# Shaping an antibody Fv against an HPt domain

A phenylalanine sits in a loop between an asparagine and an aspartate, offering a greasy ring amid hydrogen-bonding groups. It belongs to the target, an HPt domain-containing protein from Bacteroidota.

Target sequence: MIDRETFSMTYDNFDKEVVVEIIDIFIAEYADRMAAIKKAIDERNFDGLNKCSHSLKGVVANFYDDTTHHLARQLEMKGKEEVIDGAEEIFLDLKAAAGSLLEELKDLRVQYV

Starting Fv: VH: QVQLQQSGADLVRPGASVKLSCTASGFTLTSNAIHWVKQRPEQGLEWIGRIIESKGDTKYAPKFQDKATLTADTSSNTAYLQLSSLTSEDTAVYYCGRNGNFSSWGQGTTLTVSS VL: DIVMTQSQKLMSTSVGDRVSITCKASQIVDLLLAWYQQKPGQSPKPLIYLLSRRFTGVPDRFTGSGSGTDFTLTINNVQSDDLADYFCLQVQGPPMTFGAGTKLELK

Predicted complex (target, then binder):
């Protein structure tokens, strides 16, 4: 869930088309990001899991969604520590949280068009 | 066309205050933020802060919290940077910029603080 | 504060070369990164925003790339008009912070 007050404080000082572009980049990359993390877990690719989760964590921080950020950090740490146990369960929670983030961003996008 | 026109070069004494201006054309301060940046050759570019006049909202970098005051006047579409208690460290070129992505820059104002 | 480091202060090149200017952030910045060009006596000129998108009028020989904390501005087929200072800017958080710049000059 996005901290909408913090989102507004950050992005109301940008050109509106830039805010729309940031949101649209996430929307366009969402499926590939989820698939890459899932693939890394399935293949026990710890370096890939670490890097893909780290990248998602950074992008999600731009949107102030602490829940999705925390879940991405958990998978990042699993990749870094080379621990697969529990990773699938965290991924399912991440996919749900990031899906909600995607819908919230679509809603917020309307305010910047 | 979008433009930011800044006030001319200024020479001031230590201890004084100065108010630099940045007048926008092609857009309004009611729907845009104005950012301010300080440039010195050896120190590079430093973000001072920004003002969103329509929200009464200002933000400052911690280094400039007690040095700079940002204001704006919608009737003249002009933003202002006031610098207080001037020292030689305030000698620099000052730029204003449009919004957080700095899509437009003013031409710069050279401030010289000299006894 | 997010520290932006451009480790190369000066780069010598020849017309026609390909040059890569790097910028490193002290913490994740990702898409909220921009690049600017500045010539002596002039205000900065916008080049790149959102990591890799060119501002209007910027030639396509300028490209931005990178991720997380490591960013690169690449200039393909360097022209004499490209001799300038180049600096990165992170726009994620207050304070917004600039790299110290990289001067590009002819050999």
């Amino acid at each position: 869930m996005i901290d909408r007050e913090t989102f507004s404080m950050t992005y109301d000082n940008f050109d509106k088309e830039v805010v729309v572009e940031i949101i649209d980049i996430f929307i366009a990359e969402y499926a590939d990001r989820m698939a890459a993390i899932k693939k890394a877990i399935d293949e026990r690719n710890f370096d890939g899991l670490n890097k893909c989760s780290h990248s998602l964590k950074g992008v999600v921080a731009n949107f102030y969604d602490d829940t999705t950020h925390h879940l991405a950090r958990q998978l990042e740490m699993k990749g870094k520590e080379e621990v697969i146990d529990g990773a699938e369960e965290i991924f399912l929670d991440l996919k749900a949280a990031a899906g909600s983030l995607l819908e919230e961003l679509k809603d917020l996008r309307v305010q910047y068009v | 066309q979008v433009q930011l026109q800044q006030s001319g070069a200024d020479l001031v004494r230590p201890g004084a205050s100065v108010k630099l201006s940045c007048t926008a054309s092609g857009f309004t301060l009611t729907s845009n933020a104005i950012h301010w940046v300080k440039q010195r050759p050896e120190q590079g570019l430093e973000w001072i802060g920004r003002i969103i006049e329509s929200k009464g909202d200002t933000k400052y970098a911690p280094k400039f919290q007690d040095k700079a005051t940002l204001t704006a006047d919608t009737s003249s579409n002009t933003a202002y940077l006031q610098l207080s208690s001037l020292t030689s460290e305030d000698t620099a070129v000052y730029y204003c910029g449009r919004n957080g992505n700095f899509s437009s820059w003013g031409q710069g104002t050279t401030l010289t603080v000299s006894s | 504060d997010i520290v932006m480091t451009q480790s190369q202060k000066l780069m010598s090149t020849s017309v026609g070369d390909r040059v890569s200017i790097t910028c490193k952030a002290s913490q994740i910045v990702d898409l909220l990164l921009a690049w600017y060009q500045q010539k002596p006596g002039q205000s900065p000129k916008p080049l790149i925003y959102l990591l890799s998108r060119r501002f209007t009028g910027v030639p396509d020989r300028f490209t931005g790339s990178g991720s997380g904390t490591d960013f690169t501005l690449t200039i393909n087929n360097v022209q004499s008009d490209d001799l300038a200072d180049y600096f990165c800017l992170q726009v994620q958080g207050p304070p917004m912070t600039f790299g110290a710049g990289t001067k590009l000059e002819l050999k």

Every structure and outcome here comes from computational prediction, not measurement. Numbering is sequential along each chain. Binder residues are marked heavy or light, and unmarked residues are the target's. The parent is the best design so far.

## Light Q92->M

What does methionine do in CDR-L3? It is predicted to improve binding greatly, and this mutant becomes the parent. The starting Fv has no reliable placement, whereas light M92 packs against target A61 and Y64 and makes backbone hydrogen bonds to T10 and Y64. A flexible, nonpolar side chain probably suits this patch better than an amide.

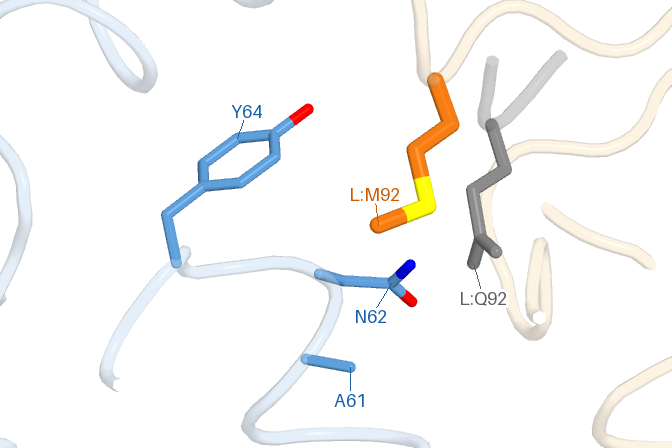
Light Q92->M beside target A61, N62 and Y64, with the old side chain gray, the new orange and the target blue. Each close-up shows one of several predicted models, with close polar atoms joined by dashes; a bond that most other predictions lack is treated as absent in the text.

## Heavy N99->Y / light R53->H

How do tyrosine in CDR-H3 and histidine in CDR-L2 fare? Predicted binding is reduced, so the parent stays. Heavy Y99 still touches F14 but gives up asparagine's hydrogen bond to D15, and heavy N101 and S103 lose theirs too. Light H53 hydrogen-bonds to E21 where arginine forms a salt bridge. Either acidic site could account for the decline.

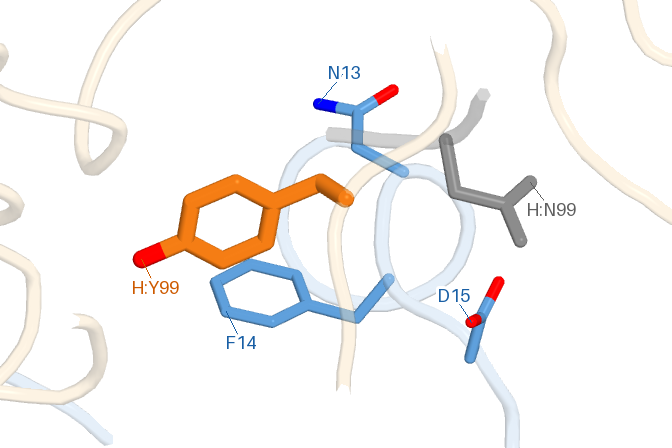
Heavy N99->Y beside target N13, F14 and D15.

## Light V29->M / D30->L / L50->R

What follows from changing CDR-L1 and CDR-L2 together? The modelled interface deteriorates sharply, leaving no dependable pose. In the parent, light V29 makes a backbone hydrogen bond to N62, light D30 touches G58, and light L50 lies against V18, E21 and I22. Arginine may fit that partly greasy patch poorly despite the nearby glutamate.

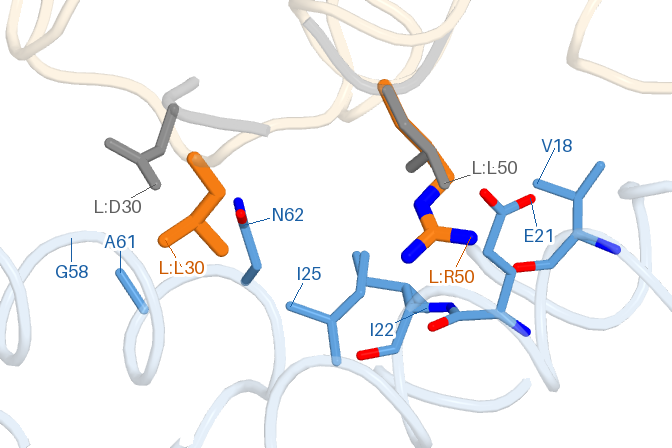
Light D30->L / L50->R overlaid on the parent's pose, near target V18, E21, I22 and G58.

## Heavy S103->Y / light M92->V

And a mutation in each third CDR? This mutant is a far poorer predicted binder and cannot be placed reliably. It replaces both the serine that bonds to D15 and the methionine against A61 and Y64. Valine may lack the reach, or tyrosine may crowd D15.

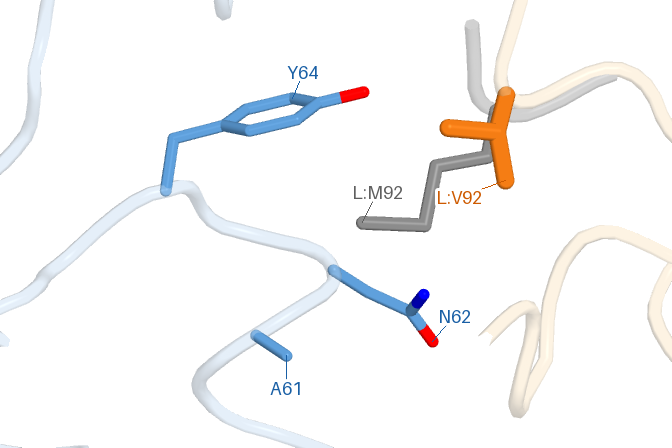
Light M92->V overlaid on the parent's pose, near target A61, N62 and Y64.

## Heavy R50->K / heavy I52->V / light D30->M

What if two CDR-H2 swaps accompany methionine in CDR-L1? Predicted binding falls steeply, and the pose becomes uncertain. The parent's heavy R50 and I52 only graze the target around N13, while light D30 rests on G58. These modest contacts do not explain so large a loss.

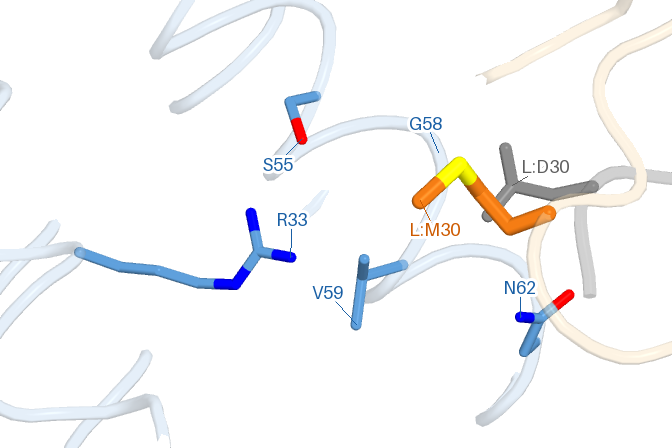
Light D30->M beside target G58, V59 and N62.

## Light D30->F / L32->F / L50->Y

How does the site receive three aromatic rings? They are predicted to impair binding severely, with no trustworthy pose. The parent's light L32 nestles among Y11, F14, I22 and N62, light L50 also meets I22, and light D30 meets G58. Rings may be too bulky for these spaces.

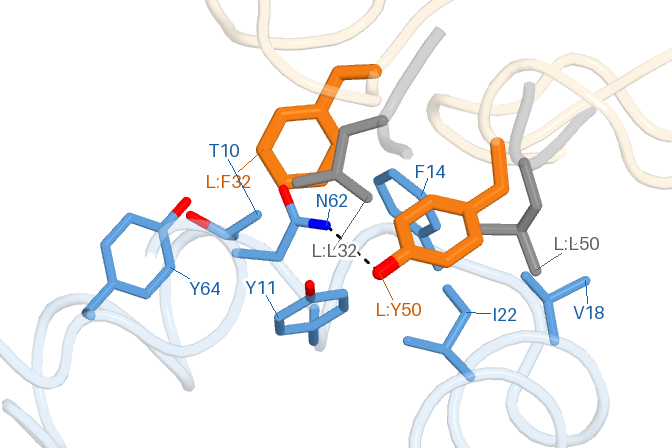
Light L32->F / L50->Y among target Y11, F14, V18 and I22.

## Heavy K55->S / light L32->F

What about pairing that light-chain phenylalanine at position 32 with serine in CDR-H2? Predicted binding is again greatly reduced, and the placement is unreliable. Besides replacing the packed leucine, this mutant removes the lysine that forms a salt bridge with D12, so the ring cannot be singled out.

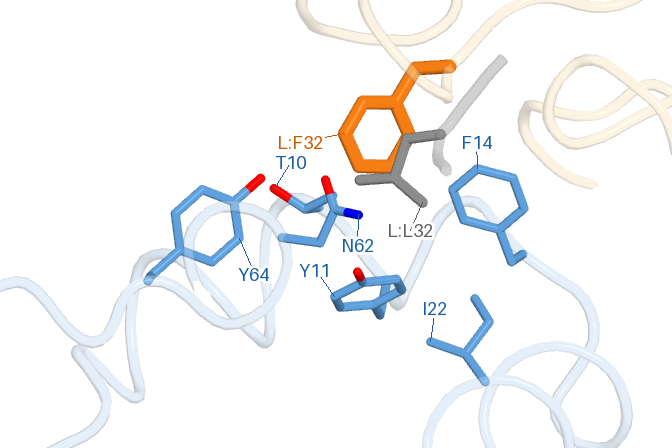
Light L32->F among target Y11, F14, I22 and N62.

## Heavy I52->V / heavy S103->A / light Y49->N

What happens when three side chains shrink? The modelled interface deteriorates badly, and no clear pose emerges. Heavy I52 only brushes the target in the parent, but heavy S103 hydrogen-bonds to D15, and the framework residue light Y49 bonds to E21 while covering V18. Losing those hydroxyls and the ring plausibly contributes.

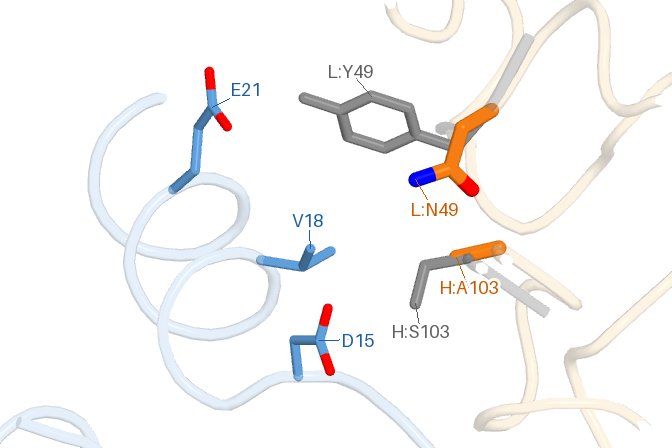
Light Y49->N / heavy S103->A beside target D15, V18 and E21.

## Heavy A33->E / light L32->M / light Y49->F

How does an acid in CDR-H1 combine with two light-chain swaps? The result is a much poorer predicted binder without a credible pose. The parent's heavy A33 skims N13, so glutamate might be repelled by nearby D12 and D15. Methionine reshapes the side chain facing Y11, and phenylalanine lacks the hydroxyl to bond with E21.

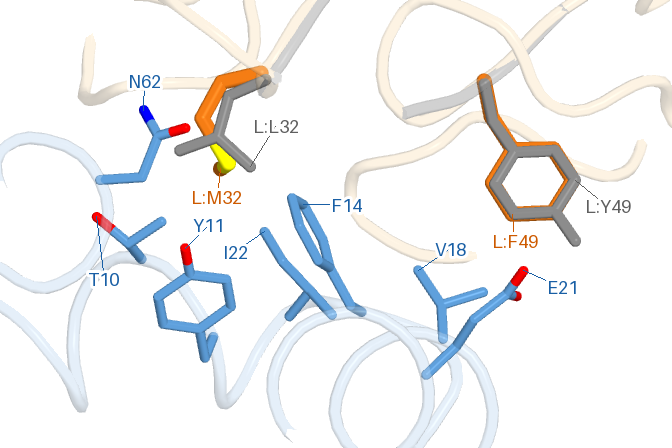
Light L32->M / Y49->F overlaid on the parent's pose, near target Y11, F14, V18 and E21.

## Heavy G56->D / G100->A / N101->T

What comes of replacing two glycines and an asparagine? The modelled interface improves greatly, and all three mutations carry forward. In CDR-H3, heavy A100 keeps the backbone-to-backbone hydrogen bond with N13 and adds packing against N13 and F14. Heavy T101 also reaches F14, still bonding to D15 though no longer to its backbone. Heavy D56 makes no lasting contact.

Elsewhere, heavy R50 and I52 settle against N13 and D12 respectively, while heavy S103 loses its bond to D15, light M92 its bond to Y64, and light L31 its contact with I22. The new methyl groups around F14 may outweigh those losses.

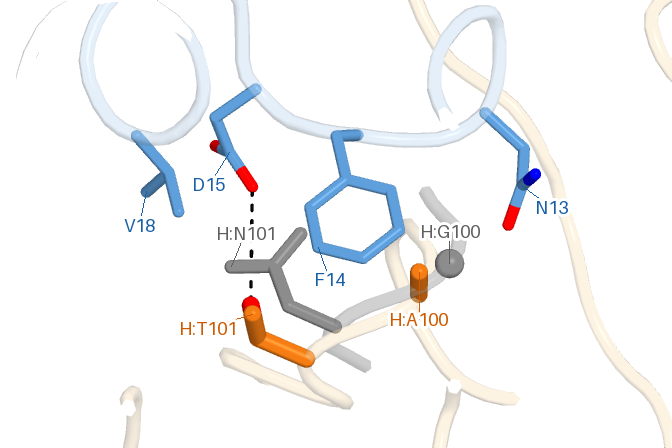
Heavy G100->A / N101->T beside target N13, F14, D15 and V18.

## Heavy K55->R / light Y49->N

Where do arginine in CDR-H2 and asparagine in the light framework lead? Predicted binding drops sharply, with the pose in doubt. Arginine preserves the charge that pairs with D12, which casts suspicion on losing tyrosine's contacts with V18 and E21, though neither mutation is tested alone.

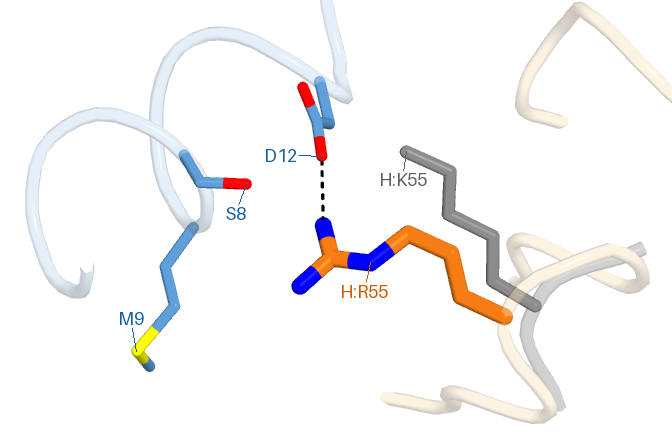
Heavy K55->R beside target S8, M9 and D12.

## Heavy L29->I / heavy N99->S / light V91->A

What do smaller residues in both third CDRs bring, alongside isoleucine in CDR-H1? Predicted binding is improved, giving a new parent. Heavy S99 bonds to the backbone of D15, replacing asparagine's broader contact with that loop. Light A91 still touches F14, and heavy I29 has no steady contact. Heavy H35 shifts its hydrogen bond to N13's backbone, and heavy R50 gains one to N13. Smaller side chains may let the loop seat better.

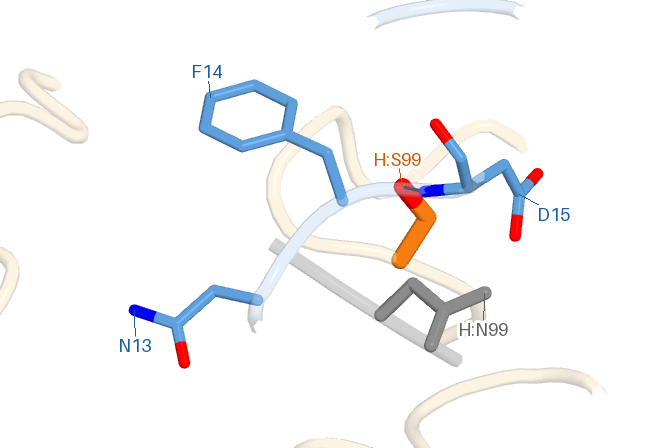
Heavy N99->S beside target N13, F14 and D15.

## Heavy N32->H / light L51->K

How about histidine in CDR-H1 with lysine in CDR-L2? This mutant is a better predicted binder and becomes the parent. Heavy residue 32 only grazes D15 before and after, and light residue 51 has no consistent partner, so the contacts leave the gain unexplained.

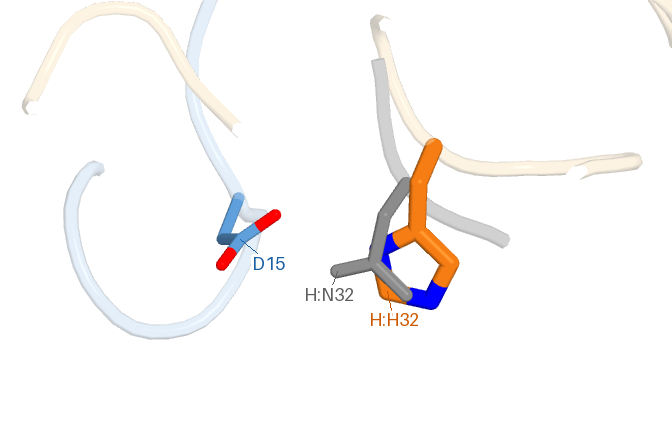
Heavy N32->H beside target D15.

## Heavy R98->I / light L31->M

What effect do isoleucine in CDR-H3 and methionine in CDR-L1 have? Predicted binding is essentially unchanged, and the parent stays. Heavy I98 forfeits a salt bridge with D15. Light M31 loses I22 but keeps I25 and the backbone bond to N62. The salt bridge seems dispensable, perhaps because heavy S99 also holds D15.

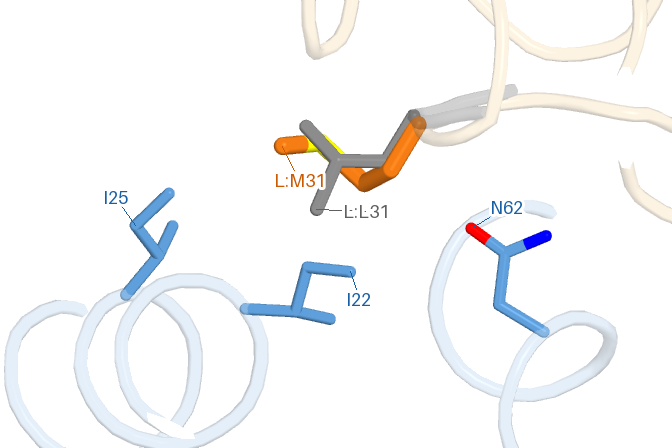
Light L31->M beside target I22, I25 and N62.

## Heavy H32->K

Does lysine in CDR-H1 make a difference? Predicted binding stays about level, and the mutation is not kept. Histidine brushes D15, while lysine brushes D15 and E17 without forming a salt bridge. Merely approaching opposite charges appears to add little.

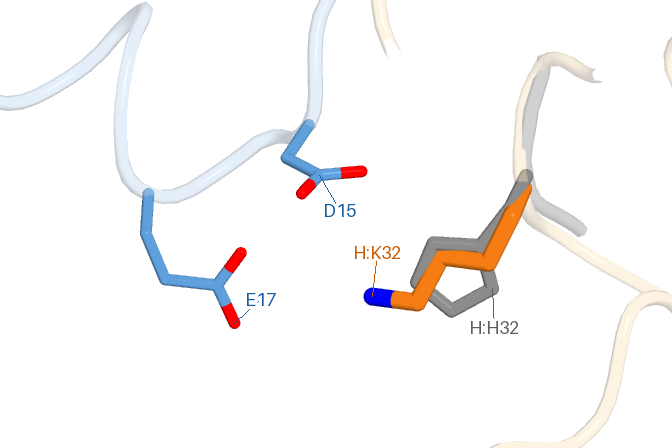
Heavy H32->K beside target D15 and E17.

## Heavy S99->L / light D30->M

What if two polar residues turn hydrophobic? The pair is predicted to impair binding greatly, leaving no convincing pose. The parent's heavy S99 bonds to D15's backbone, and light D30 lies against G58 and V59. Leucine, like tyrosine earlier, may be too large beside D15, though the methionine could equally be responsible.

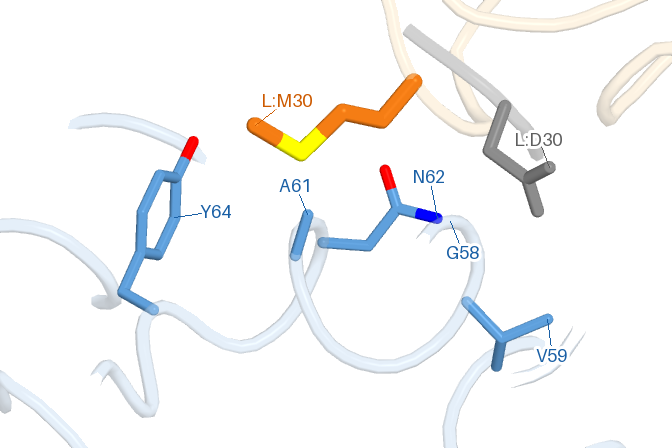
Light D30->M beside target G58, V59 and N62.

## Light L32->V

What does valine alone do in CDR-L1? The modelled interface deteriorates greatly. Light V32 touches F14 instead of leucine's partners Y11 and N62. Light L31 loses its backbone bond to N62, and light L50 and R53 stop packing against E21, although light M92 gains contact with T10. Leucine's shape probably helps seat the surrounding light-chain loops.

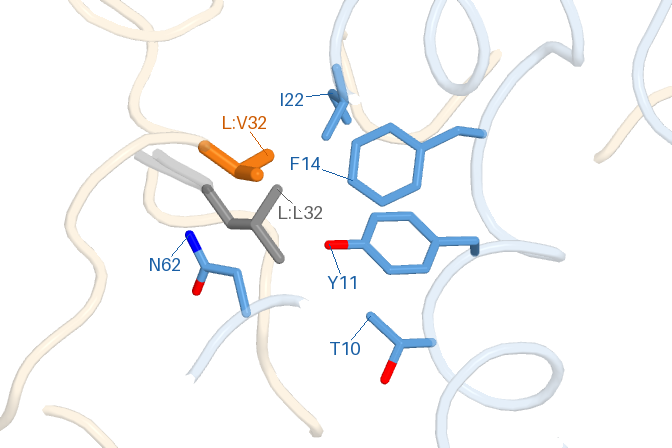
Light L32->V among target Y11, F14, I22 and N62.

## What this target wants

The best design overall, a far better predicted binder than the start, carries heavy L29->I / N32->H / G56->D / N99->S / G100->A / N101->T and light L51->K / V91->A / Q92->M.

Final Fv: VH: QVQLQQSGADLVRPGASVKLSCTASGFTITSHAIHWVKQRPEQGLEWIGRIIESKDDTKYAPKFQDKATLTADTSSNTAYLQLSSLTSEDTAVYYCGRSATFSSWGQGTTLTVSS VL: DIVMTQSQKLMSTSVGDRVSITCKASQIVDLLLAWYQQKPGQSPKPLIYLKSRRFTGVPDRFTGSGSGTDFTLTINNVQSDDLADYFCLQAMGPPMTFGAGTKLELK

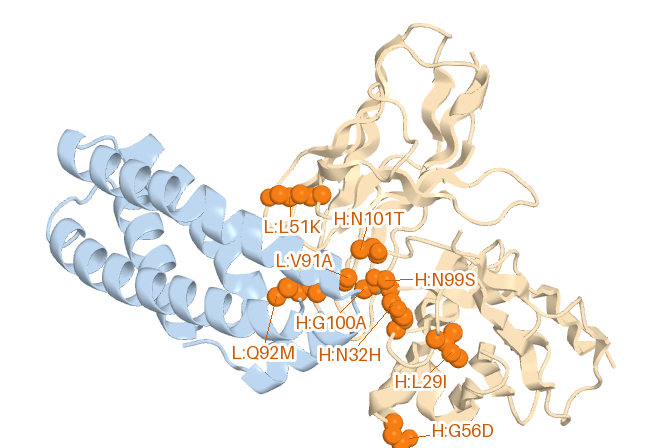
The final complex, with the target pale blue, the binder pale orange and side chains that differ from the start as orange spheres.

The predictions most clearly favor methionine at light 92, against A61 and Y64, and leucine at light 32, against Y11 and N62. Single mutations support both.

Evidence elsewhere comes mostly from combined mutations. It favors compact heavy S99, A100 and T101 around N13, F14 and D15, with heavy H35 and R50 hydrogen-bonding to N13. It also favors keeping positive heavy K55 by D12, light Y49 and R53 by E21, nonpolar light L50 against V18 and I22, and light D30 by G58.

The predictions argue against bulk at heavy 99, hydrophobic replacements at light 30, and reshaping light L32 or Y49. Positive charge near D15, at heavy 32 or 98, appears to matter little.